# Reading a nanobody interface, substitution by substitution

The starting design is a 113-residue nanobody set against a largely helical surface of a DUF4274 domain-containing protein from Bacillales.

Target sequence: MIYFANDDHKRNFGRLIERFPEAYSNGEYLSACYLAAYPGIYKCFTLVEQEHGPFDWFIRSLDETAADETAALTGQTWRLAELAVNLWNGRPVNLADGIDVWDEVIFQTALQAICLRRSPSLVFTAADEAVCSDEKSCSA

Starting nanobody: QVQLQESGGGLVQAGGSLRLSCAASGNTDLNLLMGWYRQAPGKEREFVAAIGRRGSTYYADSVKGRFTISRDNAKNTVYLQMNSLKPEDTAVYYCASILSDYWGQGTQVTVSS

Predicted starting complex, target first:
Amino acid sequence: MIYFANDDHKRNFGRLIERFPEAYSNGEYLSACYLAAYPGIYKCFTLVEQEHGPFDWFIRSLDETAADETAALTGQTWRLAELAVNLWNGRPVNLADGIDVWDEVIFQTALQAICLRRSPSLVFTAADEAVCSDEKSCSA
Amino acid sequence: QVQLQESGGGLVQAGGSLRLSCAASGNTDLNLLMGWYRQAPGKEREFVAAIGRRGSTYYADSVKGRFTISRDNAKNTVYLQMNSLKPEDTAVYYCASILSDYWGQGTQVTVSS
């Protein structure tokens, strides 16, 4: 089972993958949906208005001075959104800056997103494995 | 809390069909992504099929084209139609609320040669 910060994170994720069903087979969509679902990020945007991906609103603010959609972001959630855009389209992110400010919950959330970006099938893992492992057990 | 109860398992000959049901009760608002998993004796539990609340479906390669997952949200029930059954499909089948980590007790499906 993949890590979630709380029940709201789980509910928001379900809504995001329904809006972007590519998430089940595409690591870019899956990691983006997972991070956009984090409650401190999810509250910043209106899901039905996101046309191409879960972070259209944030990418727009990085390229333009559009402050309203990012006003509720904190130092921690801003760095988490930057990670999400990196996992989505490769835009550079300073990972050390995120690691320096993230509390344990947000750190585990970031780690899980990286694992999902690499291995989207982890969303279907049946057991409580390590956050980044998509392997069950070795034969023998 | 969510309670999940499977039914519809049994013994069937190869090439036959079965339909599994999974009835959900409790706080079913947490049942956004529902799925079926299976575990054969001595093997790890493996993914079979999943369905989102709005009906998007996903299948393991081993069952694609033979199994169909569906759901009735008004009845809080998920179904797995299993056609063209093979002996390799013999397992205990578990219903799951994937995102909430709730599991049923399982139902045995046995496919004889």

Residues are numbered sequentially along each chain, without an antibody numbering scheme. Every structure and outcome here is a computational prediction, with no laboratory measurement behind it.

The nanobody uses all three binding loops, or CDRs. In CDR1, L30 and L32 lie against target R11, while L33 meets target Y24. In CDR2, the backbones of R53 and R54 hydrogen-bond to target E18. In CDR3, L99 rests on target F4 and F13. Binder A50, Y58 and I98 gather around target F124, joined by framework residues Y37 and F47.

Each step modifies the parent sequence, meaning the best design so far, and is judged against it.

## 1. S97K

Problem: What happens when a small serine in CDR3 becomes a long, positively charged lysine?

Solution: S97K is predicted to be harmful, so the parent stays. Binder S97 only grazes target M1, and the lysine variant cannot be placed reliably on the target. There may be too little room for lysine, but no new contacts are available to confirm that.

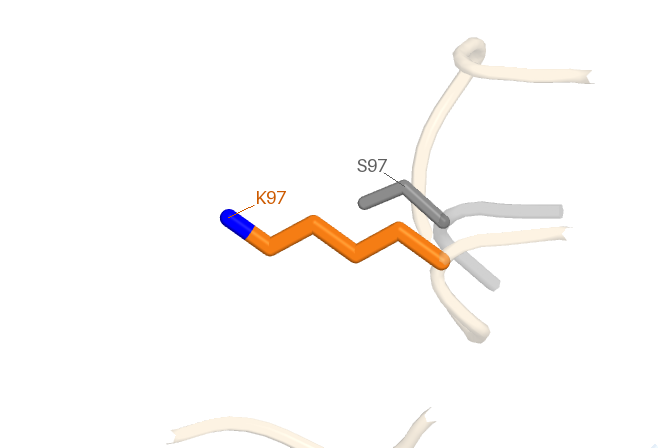
Close-up of S97K, with the old side chain gray and the new one orange; target residues, blue in other close-ups, are too distant to appear. In every panel, a dashed line is a polar contact in that particular model; the text counts only contacts that most of the models share.

## 2. R54E

Problem: How does the design respond to a charge reversal in CDR2?

Solution: With R54E, the modelled interaction gets much stronger, and the variant becomes the parent. Arginine and glutamate both lie against target E18 and hydrogen-bond to it through their backbone, so local contacts do not explain the gain.

The differences appear in CDR1. Binder D29 gains a salt bridge to target R11, binder L30 reaches target D7, and binder L32 trades target G14 for K10. A subtle resettling of the nanobody may be responsible.

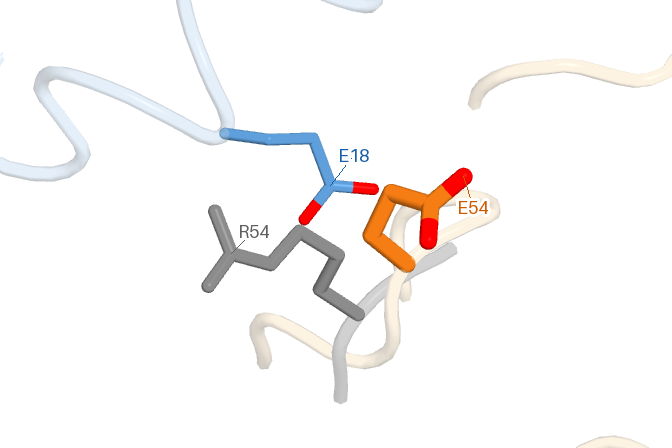
The R54E substitution beside target E18.

## 3. Y58K/D101N

Problem: What comes of putting lysine in place of a CDR2 tyrosine while neutralizing a CDR3 aspartate?

Solution: Y58K/D101N is predicted to be helpful, and both substitutions carry forward. Binder Y58 lies against target Y24, S25 and F124. Lysine keeps the Y24 and F124 contacts, plausibly through its long hydrocarbon stem, and adds a hydrogen bond to the Y24 backbone. Binder N101 touches target M1 as aspartate did. Either substitution could account for the benefit.

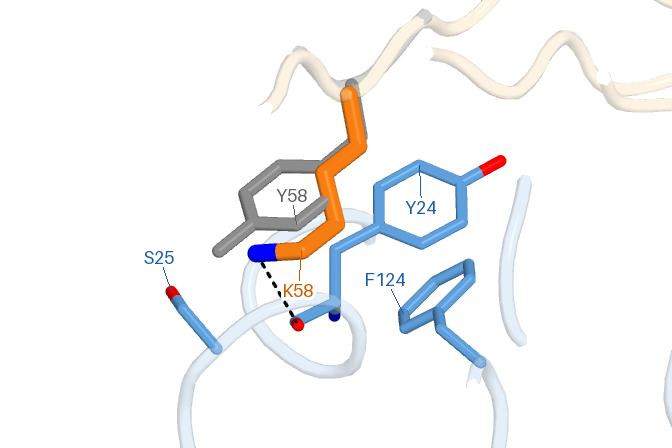
Y58K with target Y24, S25 and F124.

## 4. L99D

Problem: How does aspartate compare with leucine in CDR3?

Solution: L99D is computed to be highly unfavorable, and leucine stays. Binder L99 nestles against target F4, K10 and F13, whereas the variant has no dependable binding arrangement. Despite the nearby lysine, placing a charge against these aromatic rings probably strips away its water with little compensation.

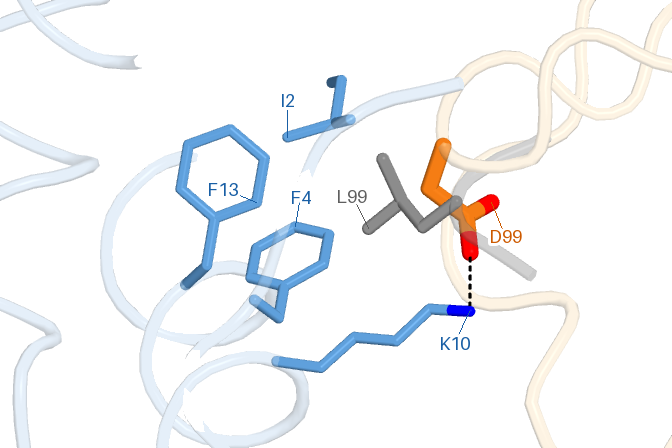
L99D among target I2, F4, K10 and F13.

## 5. L30N

Problem: What does a polar amide do in place of a similarly sized CDR1 leucine?

Solution: The modelled interaction gets weaker with L30N, which is dropped. Leucine fits against target D7 and R11, and asparagine replaces that packing with a hydrogen bond to R11. Binder D29 also loses its salt bridge to that arginine, so the new bond seems a poor trade.

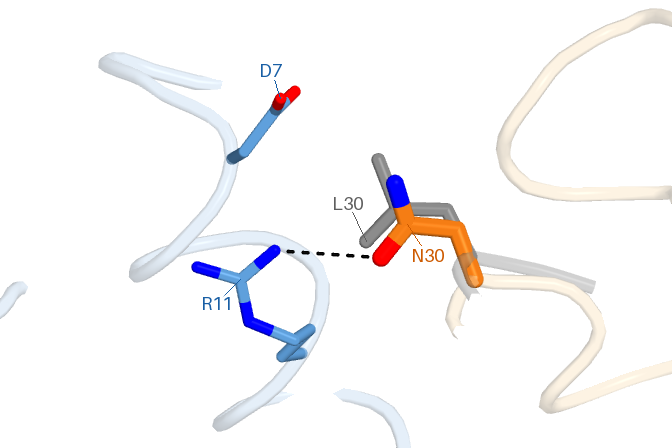
L30N next to target D7 and R11.

## 6. L33V/S100T

Problem: What follows from two conservative changes, a shorter hydrophobic residue in CDR1 and an extra methyl group in CDR3?

Solution: L33V/S100T is predicted to be very damaging, leaving the parent unchanged. Binder L33 reaches target I17, Y24 and F124, but valine only skims I17 and Y24. Threonine retains a hydroxyl yet loses the hydrogen bond from binder S100 to target K10. Binder S56 also loses hydrogen bonds. Similar chemistry evidently need not preserve geometry, though the two effects cannot be separated.

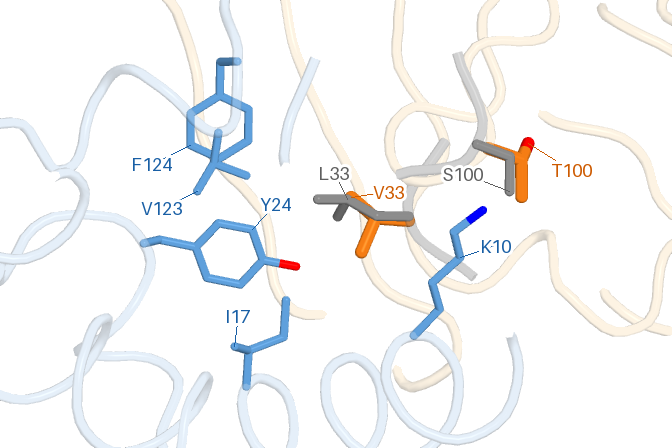
L33V/S100T with target K10, I17, Y24, V123 and F124.

## 7. L30Y

Problem: How does tyrosine, offering both a ring and a hydroxyl, fare in CDR1?

Solution: L30Y is computed to be unfavorable and is not kept. Tyrosine preserves leucine's packing against target D7 and R11 and hydrogen-bonds to both. As with asparagine, however, the salt bridge between binder D29 and target R11 disappears. Leucine may suit this position because it leaves that neighboring pair undisturbed.

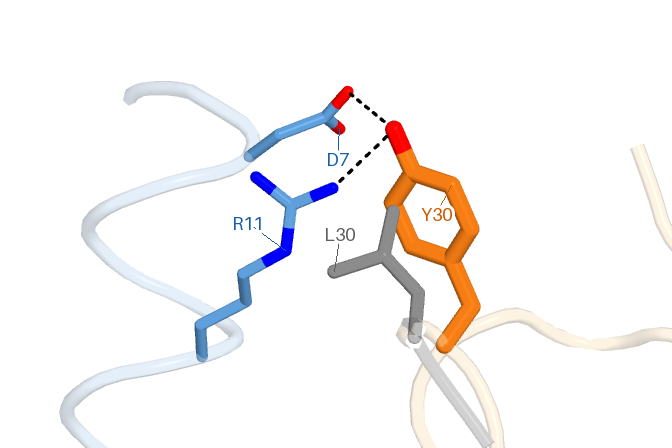
L30Y alongside target D7 and R11.

## 8. L33Q/S100Y

Problem: What if CDR1 takes a polar glutamine while CDR3 takes a bulky tyrosine?

Solution: L33Q/S100Y is predicted to be very harmful, and the parent stands. In the parent, binder L33 sits against target I17, Y24 and F124, and binder S100 hydrogen-bonds to target K10. The variant's placement is uncertain. Polarity in a hydrophobic patch, crowding by the ring, or both could be the cause.

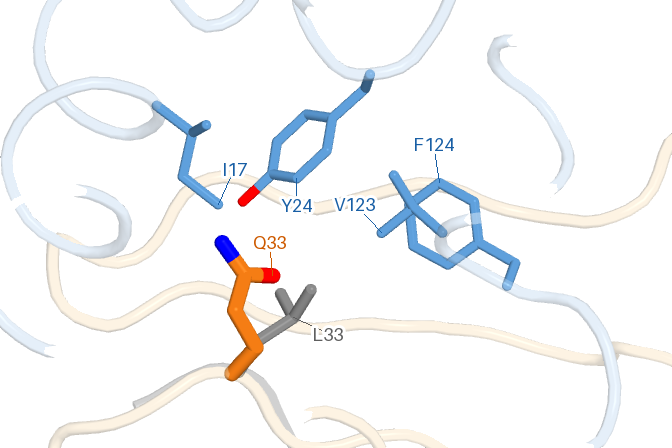
L33Q overlaid on the parent's pose, with target I17, Y24, V123 and F124.

## 9. L30W/L33V

Problem: What is the effect of enlarging one CDR1 leucine and shortening another?

Solution: L30W/L33V makes the modelled interaction much weaker and is set aside. Tryptophan finds no stable contact where leucine met target D7 and R11, and valine again only brushes target I17 and Y24. New backbone hydrogen bonds from CDR2 apparently cannot make up for the lost packing. Neither substitution can be blamed alone.

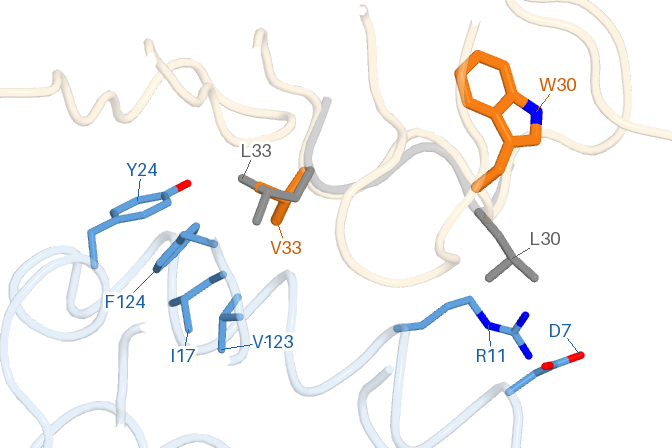
L30W/L33V with target D7, R11, I17, Y24, V123 and F124.

## 10. L32M/L99F

Problem: How do a flexible methionine in CDR1 and an aromatic phenylalanine in CDR3 compare with leucines?

Solution: L32M/L99F is predicted to be advantageous and gives the new parent sequence. Binder M32 stays against target R11 and exchanges target K10 for G14. Binder F99 retains target F4, K10 and F13 and extends to G14. A larger ring plausibly fills this aromatic patch better while methionine adapts alongside it, but the credit belongs to the pair.

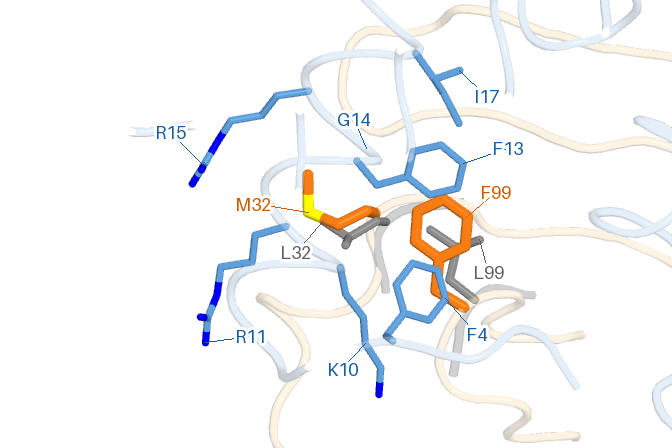
L32M/L99F with target F4, K10, R11, F13, G14, R15 and I17.

## 11. S100W

Problem: What happens when the largest side chain replaces a CDR3 serine?

Solution: S100W is computed to be strongly unfavorable, so serine remains. Tryptophan gives up serine's hydrogen bond to target K10 and spreads across target D7, K10 and R11. Binder L30 loses its hold on D7 and R11, suggesting that the ring displaces it. Meanwhile, binder E54 loses its backbone bond to target E18, and their negative charges come close together.

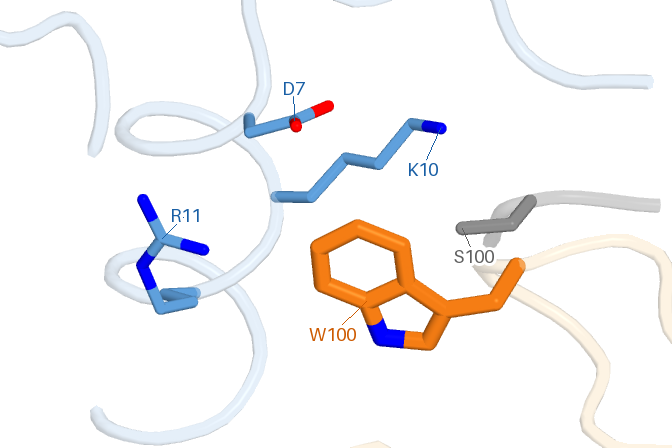
S100W beside target D7, K10 and R11.

## 12. M32E/E54N

Problem: What results from adding a negative charge to CDR1 and removing one from CDR2?

Solution: Under M32E/E54N, the modelled interaction gets far weaker, and neither is retained. Binder position 32 still touches target R11 and G14, and position 54 still engages target E18. Elsewhere, binder S56 loses its backbone bond to target E18, and binder S100 its bond to target K10. Contacts at the substituted positions leave the large drop unexplained.

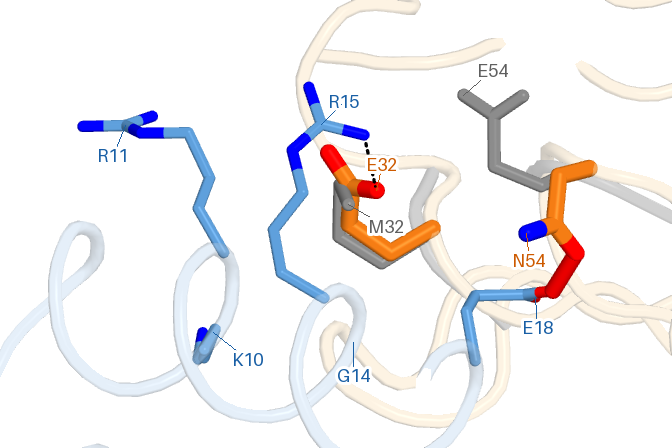
M32E/E54N with target K10, R11, G14, R15 and E18.

## 13. E54D/G55N

Problem: How does CDR2 respond when its glutamate is shortened and the adjacent glycine gains a side chain?

Solution: E54D/G55N is predicted to be severely damaging and is discarded. In the parent, binder E54 bonds to target E18 through its backbone, while G55 makes only glancing contact. No trustworthy arrangement emerges for the variant. Glycine may permit a turn this loop needs, although the shorter acid could also matter.

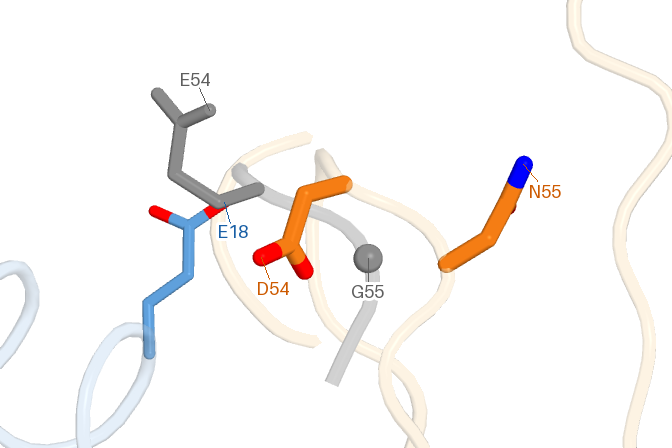
E54D/G55N near target E18.

## 14. G52R/K58S

Problem: What if CDR2 gains a long positive side chain at one position and loses one at another?

Solution: G52R/K58S is computed to be very unfavorable, so the parent holds. Binder G52 hardly reaches target E18 and Y24. Arginine forms a salt bridge with E18 and lies against target G14 and R15, close to the latter's positive charge. Binder S58 keeps lysine's contact with target Y24 but loses F124. The nanobody shifts, and its D29 and L30 lose their grip on target R11, which probably helps outweigh the new bridge.

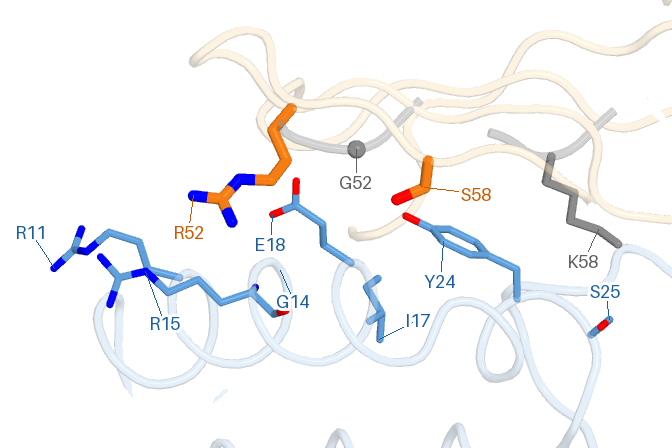
G52R/K58S with target R11, G14, R15, I17, E18, Y24 and S25.

## 15. S56G/S100A

Problem: What does removing a serine hydroxyl from both CDR2 and CDR3 do?

Solution: S56G/S100A is predicted to be harmful, and both serines stay. Binder S56 hydrogen-bonds to target E18 and Y24 and rests against Y24, whereas glycine offers only backbone bonds to them. Binder A100 cannot reproduce serine's hydrogen bond to target K10. At least one hydroxyl therefore seems useful, though glycine's flexibility could also carry a cost.

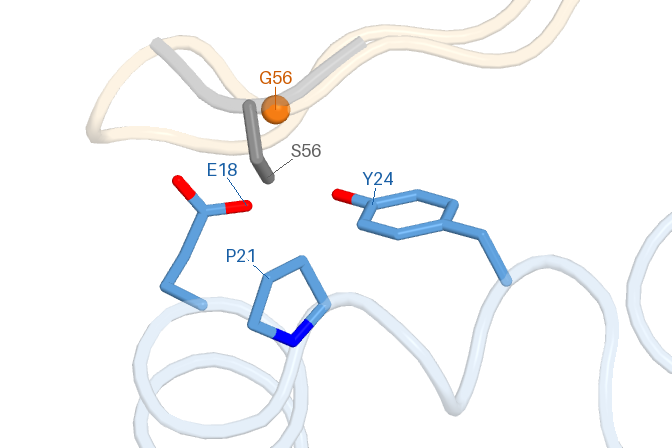
S56G with target E18, P21 and Y24.

## 16. F99H

Problem: How does a smaller, more polar ring compare with phenylalanine in CDR3?

Solution: The modelled interaction gets much weaker with F99H, and phenylalanine is kept. Binder F99 covers target F4, K10, F13 and G14, while the histidine variant cannot be positioned with confidence. Together with L99D, this suggests that the patch needs hydrophobic surface more than it needs a ring.

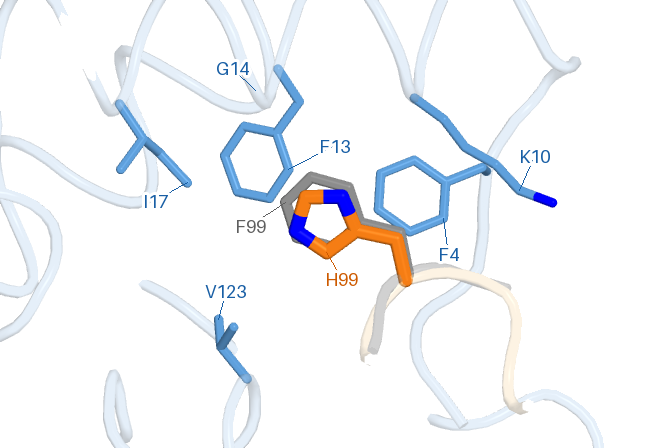
F99H overlaid on the parent's pose, with target F4, K10, F13, G14, I17 and V123.

## 17. R53Y/E54K

Problem: What happens when a CDR2 arginine becomes tyrosine and its neighbor switches from negative to positive?

Solution: R53Y/E54K is predicted to be tolerated, with essentially no change, so the parent is retained. Both positions keep their backbone hydrogen bonds to target E18, which may explain why such different side chains fit. Binder S100 loses its bond to target K10 without an evident net penalty. The result also cautions against reading R54E as a simple demand for negative charge.

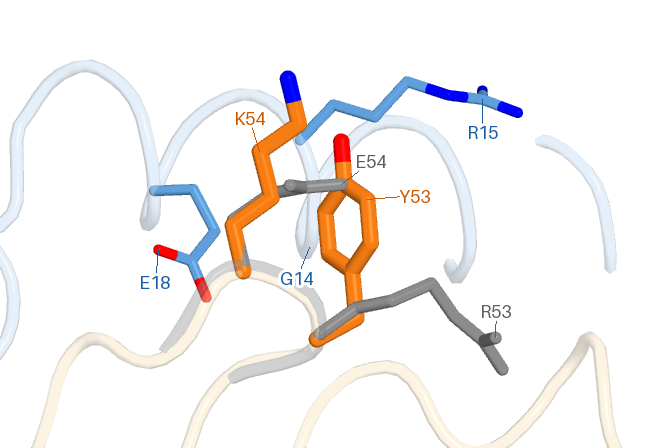
R53Y/E54K with target G14, R15 and E18.

## The resulting design

The best design combines R54E, Y58K/D101N and L32M/L99F. Its modelled interaction is much stronger than the starting design's, and its interface is predicted with confidence.

Final nanobody: QVQLQESGGGLVQAGGSLRLSCAASGNTDLNMLMGWYRQAPGKEREFVAAIGREGSTKYADSVKGRFTISRDNAKNTVYLQMNSLKPEDTAVYYCASIFSNYWGQGTQVTVSS

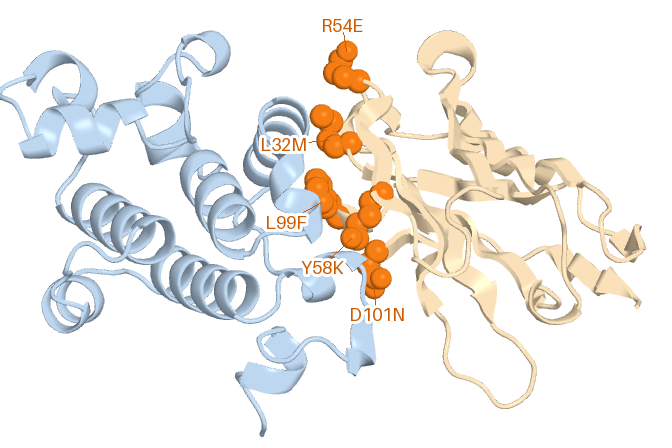
The whole final complex, with the target pale blue, the binder pale orange and side chains that differ from the start shown as orange spheres.

## What this target wants from a binder

The predictions favor hydrophobic cover for the target's aromatic residues. Binder position 99 suits leucine or phenylalanine against target F4 and F13. Binder Y37, F47, A50 and K58 surround target F124, although the first three were never varied. Leucine is the safest choice at binder position 33, against target Y24, but its replacements were only tested in pairs.

Around target R11, the favored arrangement is a salt bridge from binder D29, with leucine at position 30 and methionine or leucine at 32. Nearby, binder position 100 appears to suit a small serine, even though its hydrogen bond is not always needed.

At target E18, much of the recognition comes from the CDR2 backbone. Glutamate is strongly favored over arginine at binder position 54, yet lysine is tolerated alongside Y53. Paired substitutions suggest keeping binder G52, G55 and S56.

The predictions argue against charged or polar residues at binder position 99, lysine at 97, bulk at 100, and new contacts that come at the expense of CDR1's hold on target R11.